# Reading a minibinder's interface with a HicB antitoxin, one edit at a time

The starting design is a 94-residue minibinder that lays its first and fourth helices against its target, a HicB family antitoxin from a type II toxin-antitoxin system of Bacillota.

Target sequence: MKKVYPVIIYKKEANEEYHVVYVPDLDKTTQGEDIVECIEMARDLIGITLVGLEEDNKAIPEPFTNNNLYAFNDEGFEVEFKTIVDIDVELYKKRLQNRSVKKTLTIPYYLNEAAEKEGINFSQLLQEALKDKLQLQ

Starting design: SRLLQEYRQLFLMMLQIDPDNPDAVLEKIDELLEEFAPDNELVKEALEEAKENVEELKEFLEETGDSYFPRFFFRVNHLAGKFFRRIIEVMANQ

Predicted complex (target, then binder):
Amino acid sequence: MKKVYPVIIYKKEANEEYHVVYVPDLDKTTQGEDIVECIEMARDLIGITLVGLEEDNKAIPEPFTNNNLYAFNDEGFEVEFKTIVDIDVELYKKRLQNRSVKKTLTIPYYLNEAAEKEGINFSQLLQEALKDKLQLQ
Amino acid sequence: SRLLQEYRQLFLMMLQIDPDNPDAVLEKIDELLEEFAPDNELVKEALEEAKENVEELKEFLEETGDSYFPRFFFRVNHLAGKFFRRIIEVMANQ
């Protein structure tokens, strides 16, 4: 499923590191250090929002339904750039499922020493155990 | 105006909220409530809503310890987006 949403990128003020990024139809904001990061952050924000709505069986907001918010340009929030950001929702969902997460764990000393001597890959072993417990392929 | 400058500063603090210290944002909201809420019901409503949302984020962090992508990212950008809508509403009524 492919979707597009309008995105507004606002100017930085003199001492700011980030642009403000607004997605009117989702009523959400994010930020980015430059235009490339703004677009990437907006795509992540749209993707997470749409995947969450789909998982909850909620309606997906239609793009371009908040034109007054899309036109917002005022003192302290001057528009730098307006764009349209696309996303492939199914591809994004797969990327979320494959994203690595760092976990800090504590195990007994004797197990750590024995596992290291055997050259065990802790991450791989943990993933295999979780897949087996959760009945995943 | 001074109110708008304070709103902008609070909004940026919400976008950049430190998961190890969300109380800094709550303290700023309380300062603005004391100063501006007596004179403006819209400001009071916006700040009280922001406070509730940041308190919910704080509870989420305490219960889960989850300050990572995607859940923390979504929650922060959601609460900041709601407050940004309030800024727009205030400016439209000036």
């Amino acid at each position: 499923m492919k979707k597009v949403y309008p995105v507004i990128i606002y100017k930085k003020e003199a001492n700011e590191e980030y642009h403000v990024v607004y997605v009117p139809d989702l009523d959400k904001t994010t930020q980015g250090e430059d235009i490339v990061e703004c677009i990437e952050m907006a795509r992540d924000l749209i993707g997470i929002t749409l995947v969450g709505l789909e998982e909850d069986n909620k309606a997906i907001p239609e793009p371009f339904t908040n034109n007054n918010l899309y036109a917002f340009n005022d003192e302290g929030f001057e528009v730098e750039f307006k764009t349209i950001v696309d996303i492939d929702v199914e591809l994004y969902k797969k990327r979320l499922q494959n994203r690595s997460v760092k976990k800090t764990l504590t195990i007994p000393y004797y197990l750590n020493e024995a596992a290291e001597k055997e050259g065990i890959n802790f991450s791989q072993l943990l993933q295999e155990a979780l897949k087996d417990k959760l009945q995943l392929q | 105006s001074r109110l708008l400058q304070e709103y902008r500063q609070l909004f940026l603090m919400m976008l950049q909220i430190d998961p190890d210290n969300p109380d800094a944002v709550l303290e700023k909201i309380d300062e603005l409530l004391e100063e501006f809420a007596p004179d403006n019901e819209l400001v009071k409503e916006a700040l009280e809503e922001a406070k509730e949302n940041v308190e919910e984020l704080k509870e989420f962090l305490e219960e889960t310890g989850d300050s990572y992508f995607p859940r923390f990212f979504f929650r922060v950008n959601h609460l900041a987006g709601k407050f940004f809508r309030r800024i727009i509403e205030v400016m439209a009524n000036q």

Binder helix 1 lies across the target's strands and neighboring loops. Helix 4 runs from the target helix bearing Leu45 and Ile48, over the strand holding Asp27, Lys28 and Thr29, to the target's Phe72 and Phe77.

Every structure and every effect on binding described here is computed rather than measured. Each mutant is compared with its parent, the best design up to that point.

## Gly81Tyr

Problem: What happens when Gly81Tyr adds an aromatic ring midway along helix 4?

Solution: Predicted affinity falls sharply. In the parent, the backbone of Gly81 hydrogen-bonds to target Thr29, while the mutant cannot be placed reliably. Glycine probably allows a close approach that leaves no room for a ring.

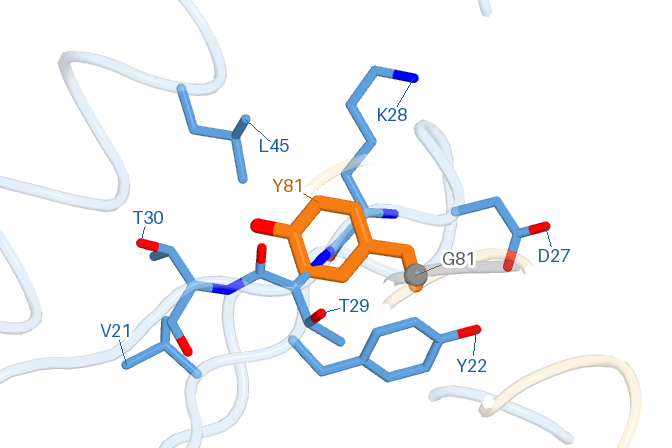
Gly81Tyr is laid onto the parent's pose near target Tyr22, Asp27 and Thr29, with the old residue gray, the new one orange and the target's residues blue. Here and below, any dashes link polar atoms that lie close in one sampled model; some don't hold up in repeat predictions, and the text doesn't count them.

## Ile88Lys

Problem: Ile88Lys puts a positive charge late in helix 4. How does the mutant fare?

Solution: It is a far poorer predicted binder. Ile88 rests against target Tyr22, Leu69 and Phe72, and with lysine the binding arrangement becomes uncertain. Burying a charge among these hydrophobic side chains is likely to be costly.

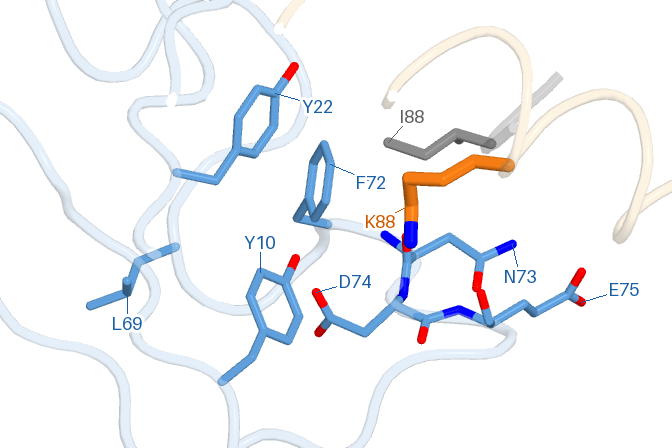
Ile88Lys is shown with target Tyr22, Leu69 and Phe72.

## Phe74Arg

Problem: Early in helix 4, what follows when Phe74Arg trades a ring for a long, basic side chain?

Solution: The edit is computed to be unfavorable. Phe74 touches target Lys28, Ile48 and Thr49. The arginine's contacts cannot be read with confidence, but repulsion from that lysine is a plausible cause.

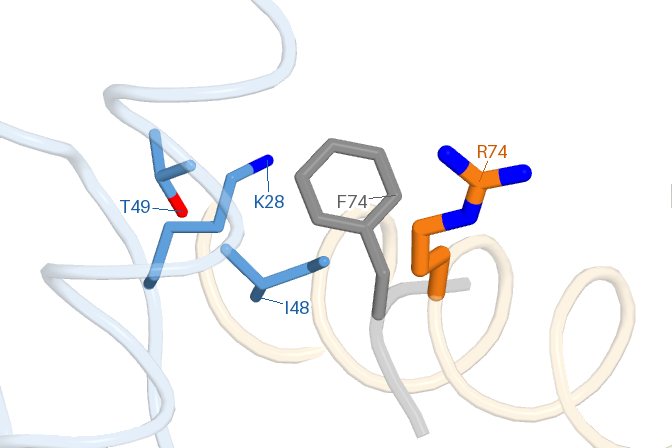
Phe74Arg appears beside target Lys28, Ile48 and Thr49.

## Arg8His

Problem: What does Arg8His, in helix 1, do to predicted affinity?

Solution: Predicted affinity falls steeply. Arg8 forms salt bridges with target Glu13 and Glu16, hydrogen-bonds to the backbone of target Gly76 and lies against target Phe77. The mutant has no dependable pose. Histidine, shorter and mostly uncharged, probably cannot serve these acidic loops as arginine does.

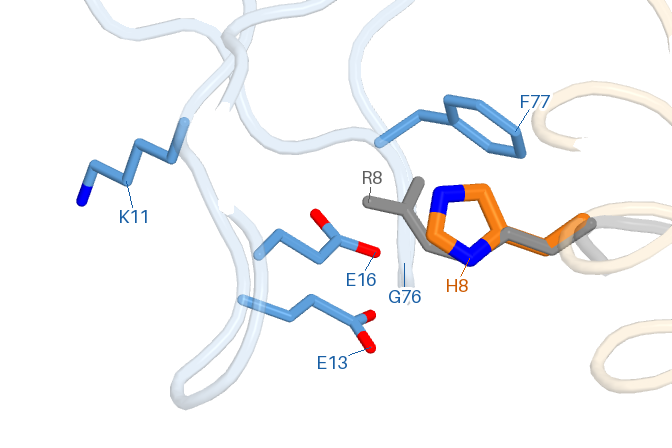
Arg8His is overlaid on the parent's pose among target Glu13, Glu16, Gly76 and Phe77.

## Leu15Gln

Problem: Leu15Gln makes a helix 1 side chain polar at similar size. Which way does the prediction move?

Solution: Predicted affinity falls. Leu15 covers target Thr29 and Thr30, and the glutamine mutant's placement is doubtful. Threonine has a methyl group as well as a hydroxyl, so this surface may suit a nonpolar partner.

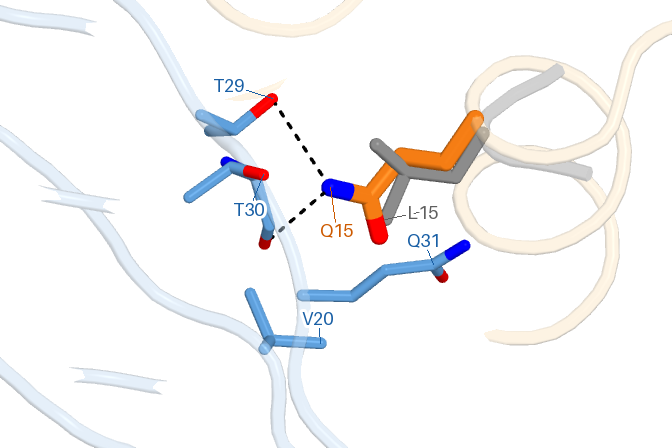
Leu15Gln is drawn with target Val20, Thr29, Thr30 and Gln31.

## His78Glu

Problem: How does His78Glu, which places an acid in helix 4, compare with the parent?

Solution: The mutant is a better predicted binder and becomes the parent. The hydrogen bond from His78 to target Lys28 gives way to a salt bridge from Glu78. Pairing the charges apparently outweighs the contacts that binder Phe69 loses with target Ile48 and Arg99.

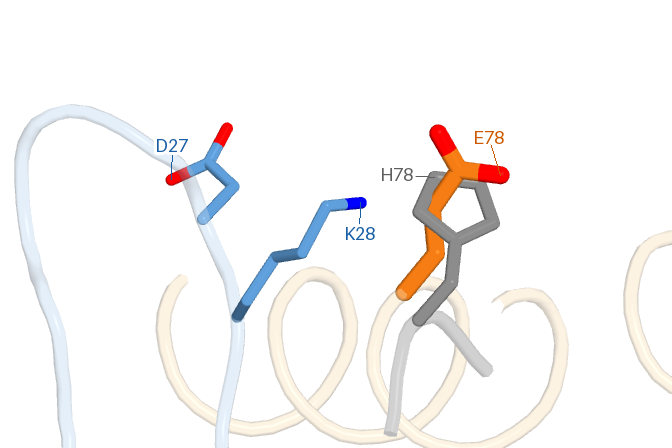
His78Glu is shown next to target Asp27 and Lys28.

## Phe84Asp

Problem: Phe84Asp places another acid farther along helix 4. What is the result?

Solution: This edit is computed to be strongly unfavorable. Phe84 sits among target Tyr10, Tyr22, Thr29, Phe72 and Phe77, and no trustworthy complex emerges with aspartate. A small, charged group would presumably leave this aromatic pocket unfilled while giving up its own contact with water.

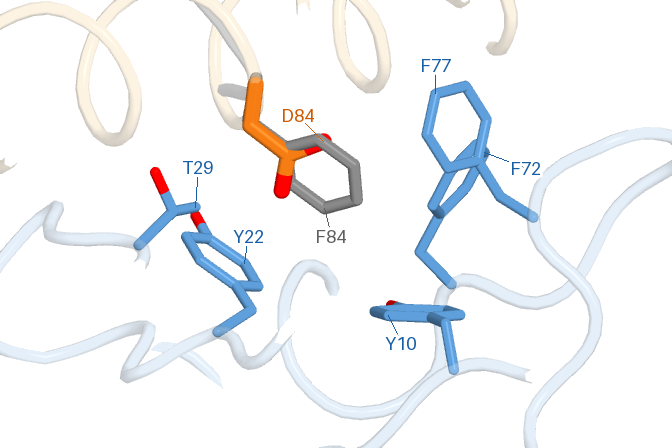
Phe84Asp is laid onto the parent's pose amid target Tyr10, Tyr22, Phe72 and Phe77.

## Arg85Tyr

Problem: One residue along, what does Arg85Tyr do by exchanging a charge for a ring?

Solution: Predicted affinity falls. Tyr85 keeps the arginine's contact with target Leu69 but loses the salt bridge to target Asp27. The backbone hydrogen bond between binder Asn77 and target Thr29 also disappears. Binder Leu12, Tyr68 and Phe69 gain contacts with target Glu16, Val101 and Arg99, respectively, but these seem not to repay the polar losses.

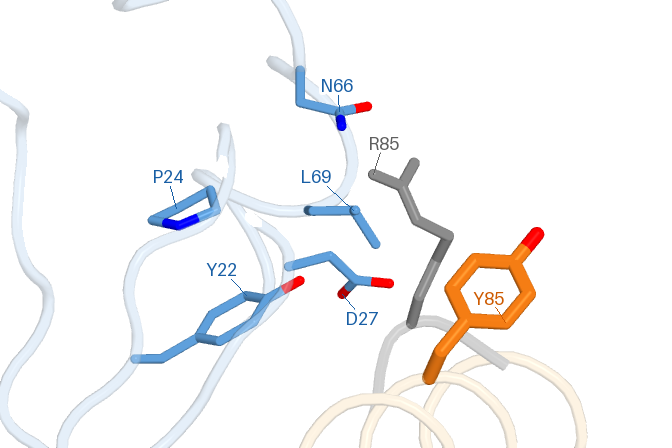
Arg85Tyr appears with target Tyr22, Asp27 and Leu69.

## Arg8Tyr

Problem: Arg8Tyr gives helix 1 a large ring that can hydrogen-bond. How does it do?

Solution: The mutant is a much poorer predicted binder. In this parent, Arg8 pairs with target Glu16 and touches target Glu13, Gly76 and Phe77. With tyrosine the pose is unresolved, which suggests that bulk and a hydroxyl cannot replace a far-reaching positive charge.

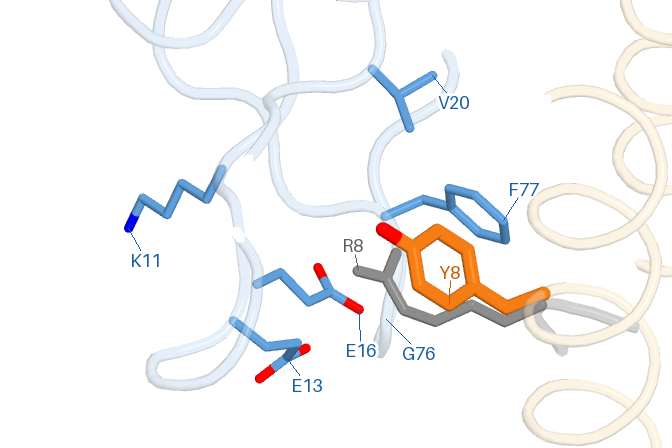
Arg8Tyr is superimposed on the parent's pose near target Glu13, Glu16 and Phe77.

## Leu15Asp

Problem: What comes of putting a short acid in helix 1 with Leu15Asp?

Solution: The edit is computed to be unfavorable. Leu15 lies against target Thr29, Thr30 and Gln31, whereas Asp15 only grazes the first and last of these. As with glutamine, the loss of nonpolar cover is the likely cost.

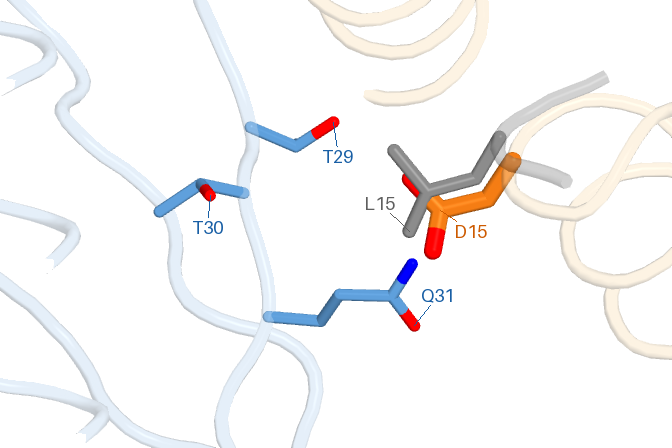
Leu15Asp is shown with target Thr29, Thr30 and Gln31.

## Leu4Met

Problem: Leu4Met puts an unbranched hydrophobic residue near the start of helix 1. What is its effect?

Solution: Predicted affinity is essentially unchanged, and the parent stays. Leu4 touches target Asp74, Glu75 and Phe77, while Met4 keeps only the contact with the phenylalanine. The contacts with the acids may contribute little.

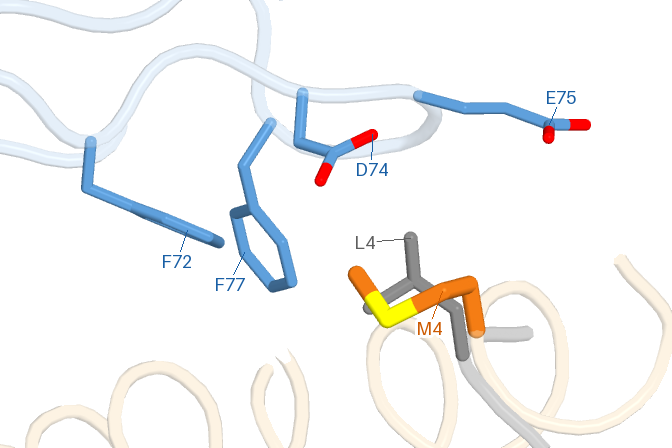
Leu4Met is drawn beside target Asp74, Glu75 and Phe77.

## Phe74Asp

Problem: Back in helix 4, how does the binder respond when Phe74Asp replaces a ring with a short acid?

Solution: Predicted affinity rises, and the edit is carried forward. Binder Asp74 keeps the ring's contact with target Ile48, gives up target Thr49 and forms a salt bridge with target Lys28. Binder Glu78 loses its own bridge to that lysine, so the contacts alone do not fully explain the gain. A preference for negative charge here would fit both this result and the fall with arginine.

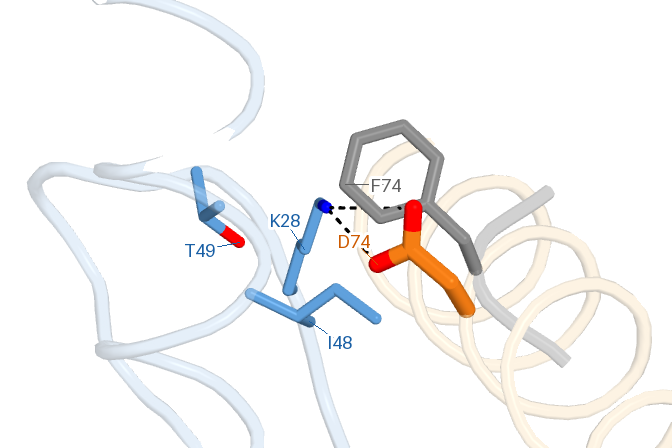
Phe74Asp is shown with target Lys28, Ile48 and Thr49.

## Arg8Ser

Problem: Where does Arg8Ser, with its small polar side chain in helix 1, stand against the new parent?

Solution: It is computed to be highly unfavorable. Arg8 reaches target Glu16 and the backbone of target Gly76, and the serine mutant finds no convincing fit. Alongside histidine and tyrosine, this points to a need for arginine's combination of length, charge and hydrogen bonding.

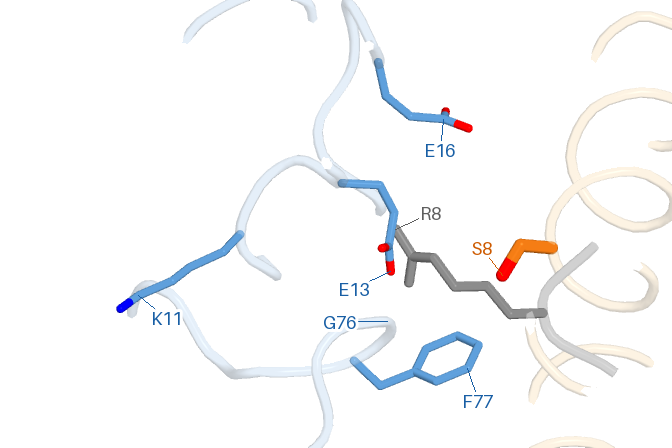
Arg8Ser appears among target Glu13, Glu16, Gly76 and Phe77.

## Phe84Ile

Problem: Phe84Ile keeps this helix 4 position hydrophobic but alters its shape. What follows?

Solution: Predicted affinity falls a long way. Ile84 still meets target Tyr22 and Phe77, but misses target Tyr10, Thr29 and Phe72. Binder Gly81 also loses its hydrogen bond to target Thr29, and binder Asp74 its contact with target Ile48. With both isoleucine and aspartate faring badly, the pocket seems to need the ring's size and shape.

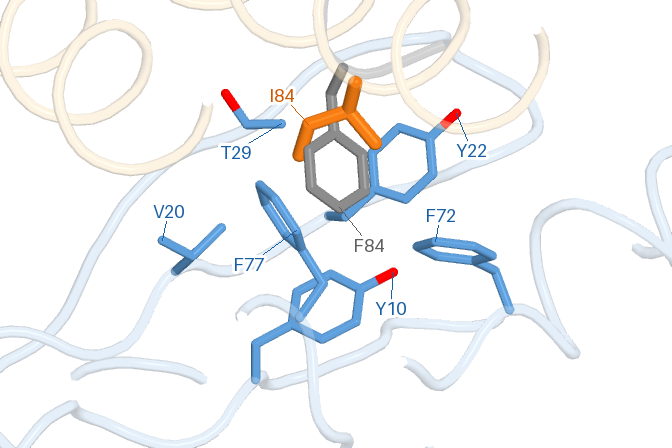
Phe84Ile is drawn with target Tyr10, Tyr22, Thr29, Phe72 and Phe77.

## Asn77Ser

Problem: What happens when Asn77Ser shortens a polar side chain in helix 4?

Solution: The edit is computed to be favorable, and this mutant becomes the parent. Like asparagine, Ser77 touches target Lys28 and Leu45 and shares a backbone-to-backbone hydrogen bond with target Thr29. It adds a side-chain hydrogen bond to that threonine's backbone. Binder Phe69 gains contacts with target Asp44 and Ile48, and binder Pro70 with the same isoleucine. The smaller residue may let the helix settle more snugly.

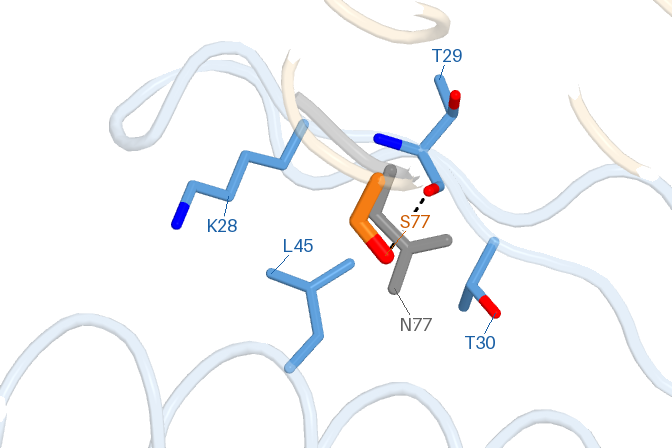
Asn77Ser is shown beside target Lys28, Thr29, Thr30 and Leu45.

## Leu15Thr

Problem: Leu15Thr brings a methyl group and a hydroxyl to helix 1. How does it compare?

Solution: The mutant is a poorer predicted binder. Leu15 rests on target Thr29 and Thr30, but Thr15 merely brushes target Thr29 and Gln31. Although binder Gln16 gains contact with target Tyr18, binder Phe11 loses target Phe77, and binder Phe69 loses target Asp44 and Ile48. Every replacement tried here is more polar than leucine, so its hydrophobic bulk probably matters.

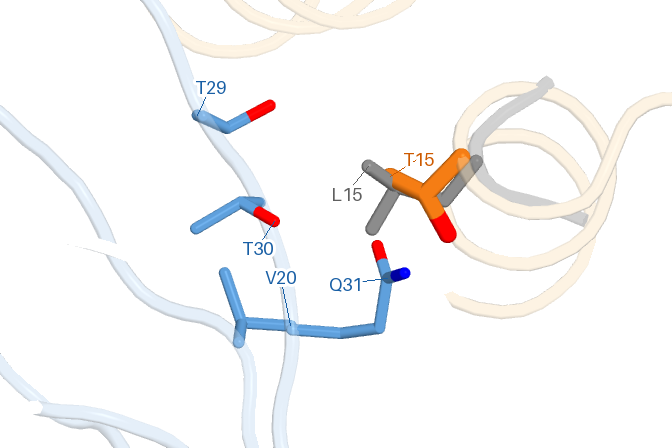
Leu15Thr appears with target Val20, Thr29, Thr30 and Gln31.

## His78Glu + Phe74Asp + Asn77Ser

The best design overall carries His78Glu + Phe74Asp + Asn77Ser, all in helix 4. It is a far better predicted binder than the starting design, and its interface is modelled with confidence.

Final design: SRLLQEYRQLFLMMLQIDPDNPDAVLEKIDELLEEFAPDNELVKEALEEAKENVEELKEFLEETGDSYFPRFFDRVSELAGKFFRRIIEVMANQ

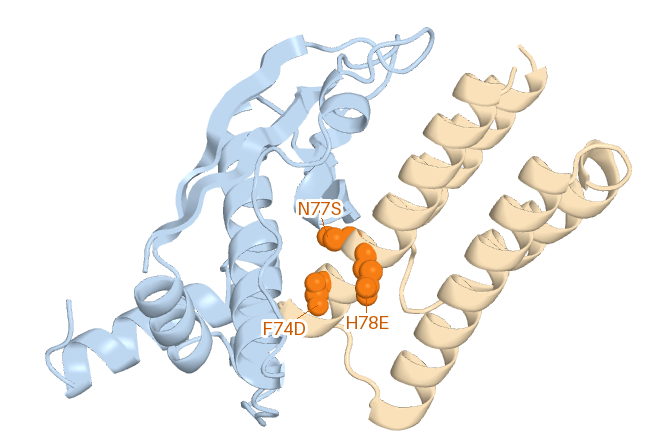
The final complex is shown whole, with the target pale blue, the binder pale orange and the side chains that differ from the start as orange spheres.

What does this target want from a binder? The predictions favor hydrophobic side chains on its nonpolar surfaces: phenylalanine at binder position 84 to fill the aromatic pocket, isoleucine at 88 beside it, and leucine at 15 over the strand's threonines.

They also favor matched charges, with binder Arg8 facing target Glu16, binder Arg85 facing target Asp27, and acids at binder positions 74 and 78 near target Lys28. Where helix 4 hydrogen-bonds to target Thr29, they favor small residues, serine at binder position 77 and glycine at 81. Binder position 4 accepts leucine or methionine.

In the binder, the predictions argue against bulk at 81, a positive charge at 74 or 88, polar residues at 15, a smaller side chain at 84, and giving up the arginine at 8 or 85.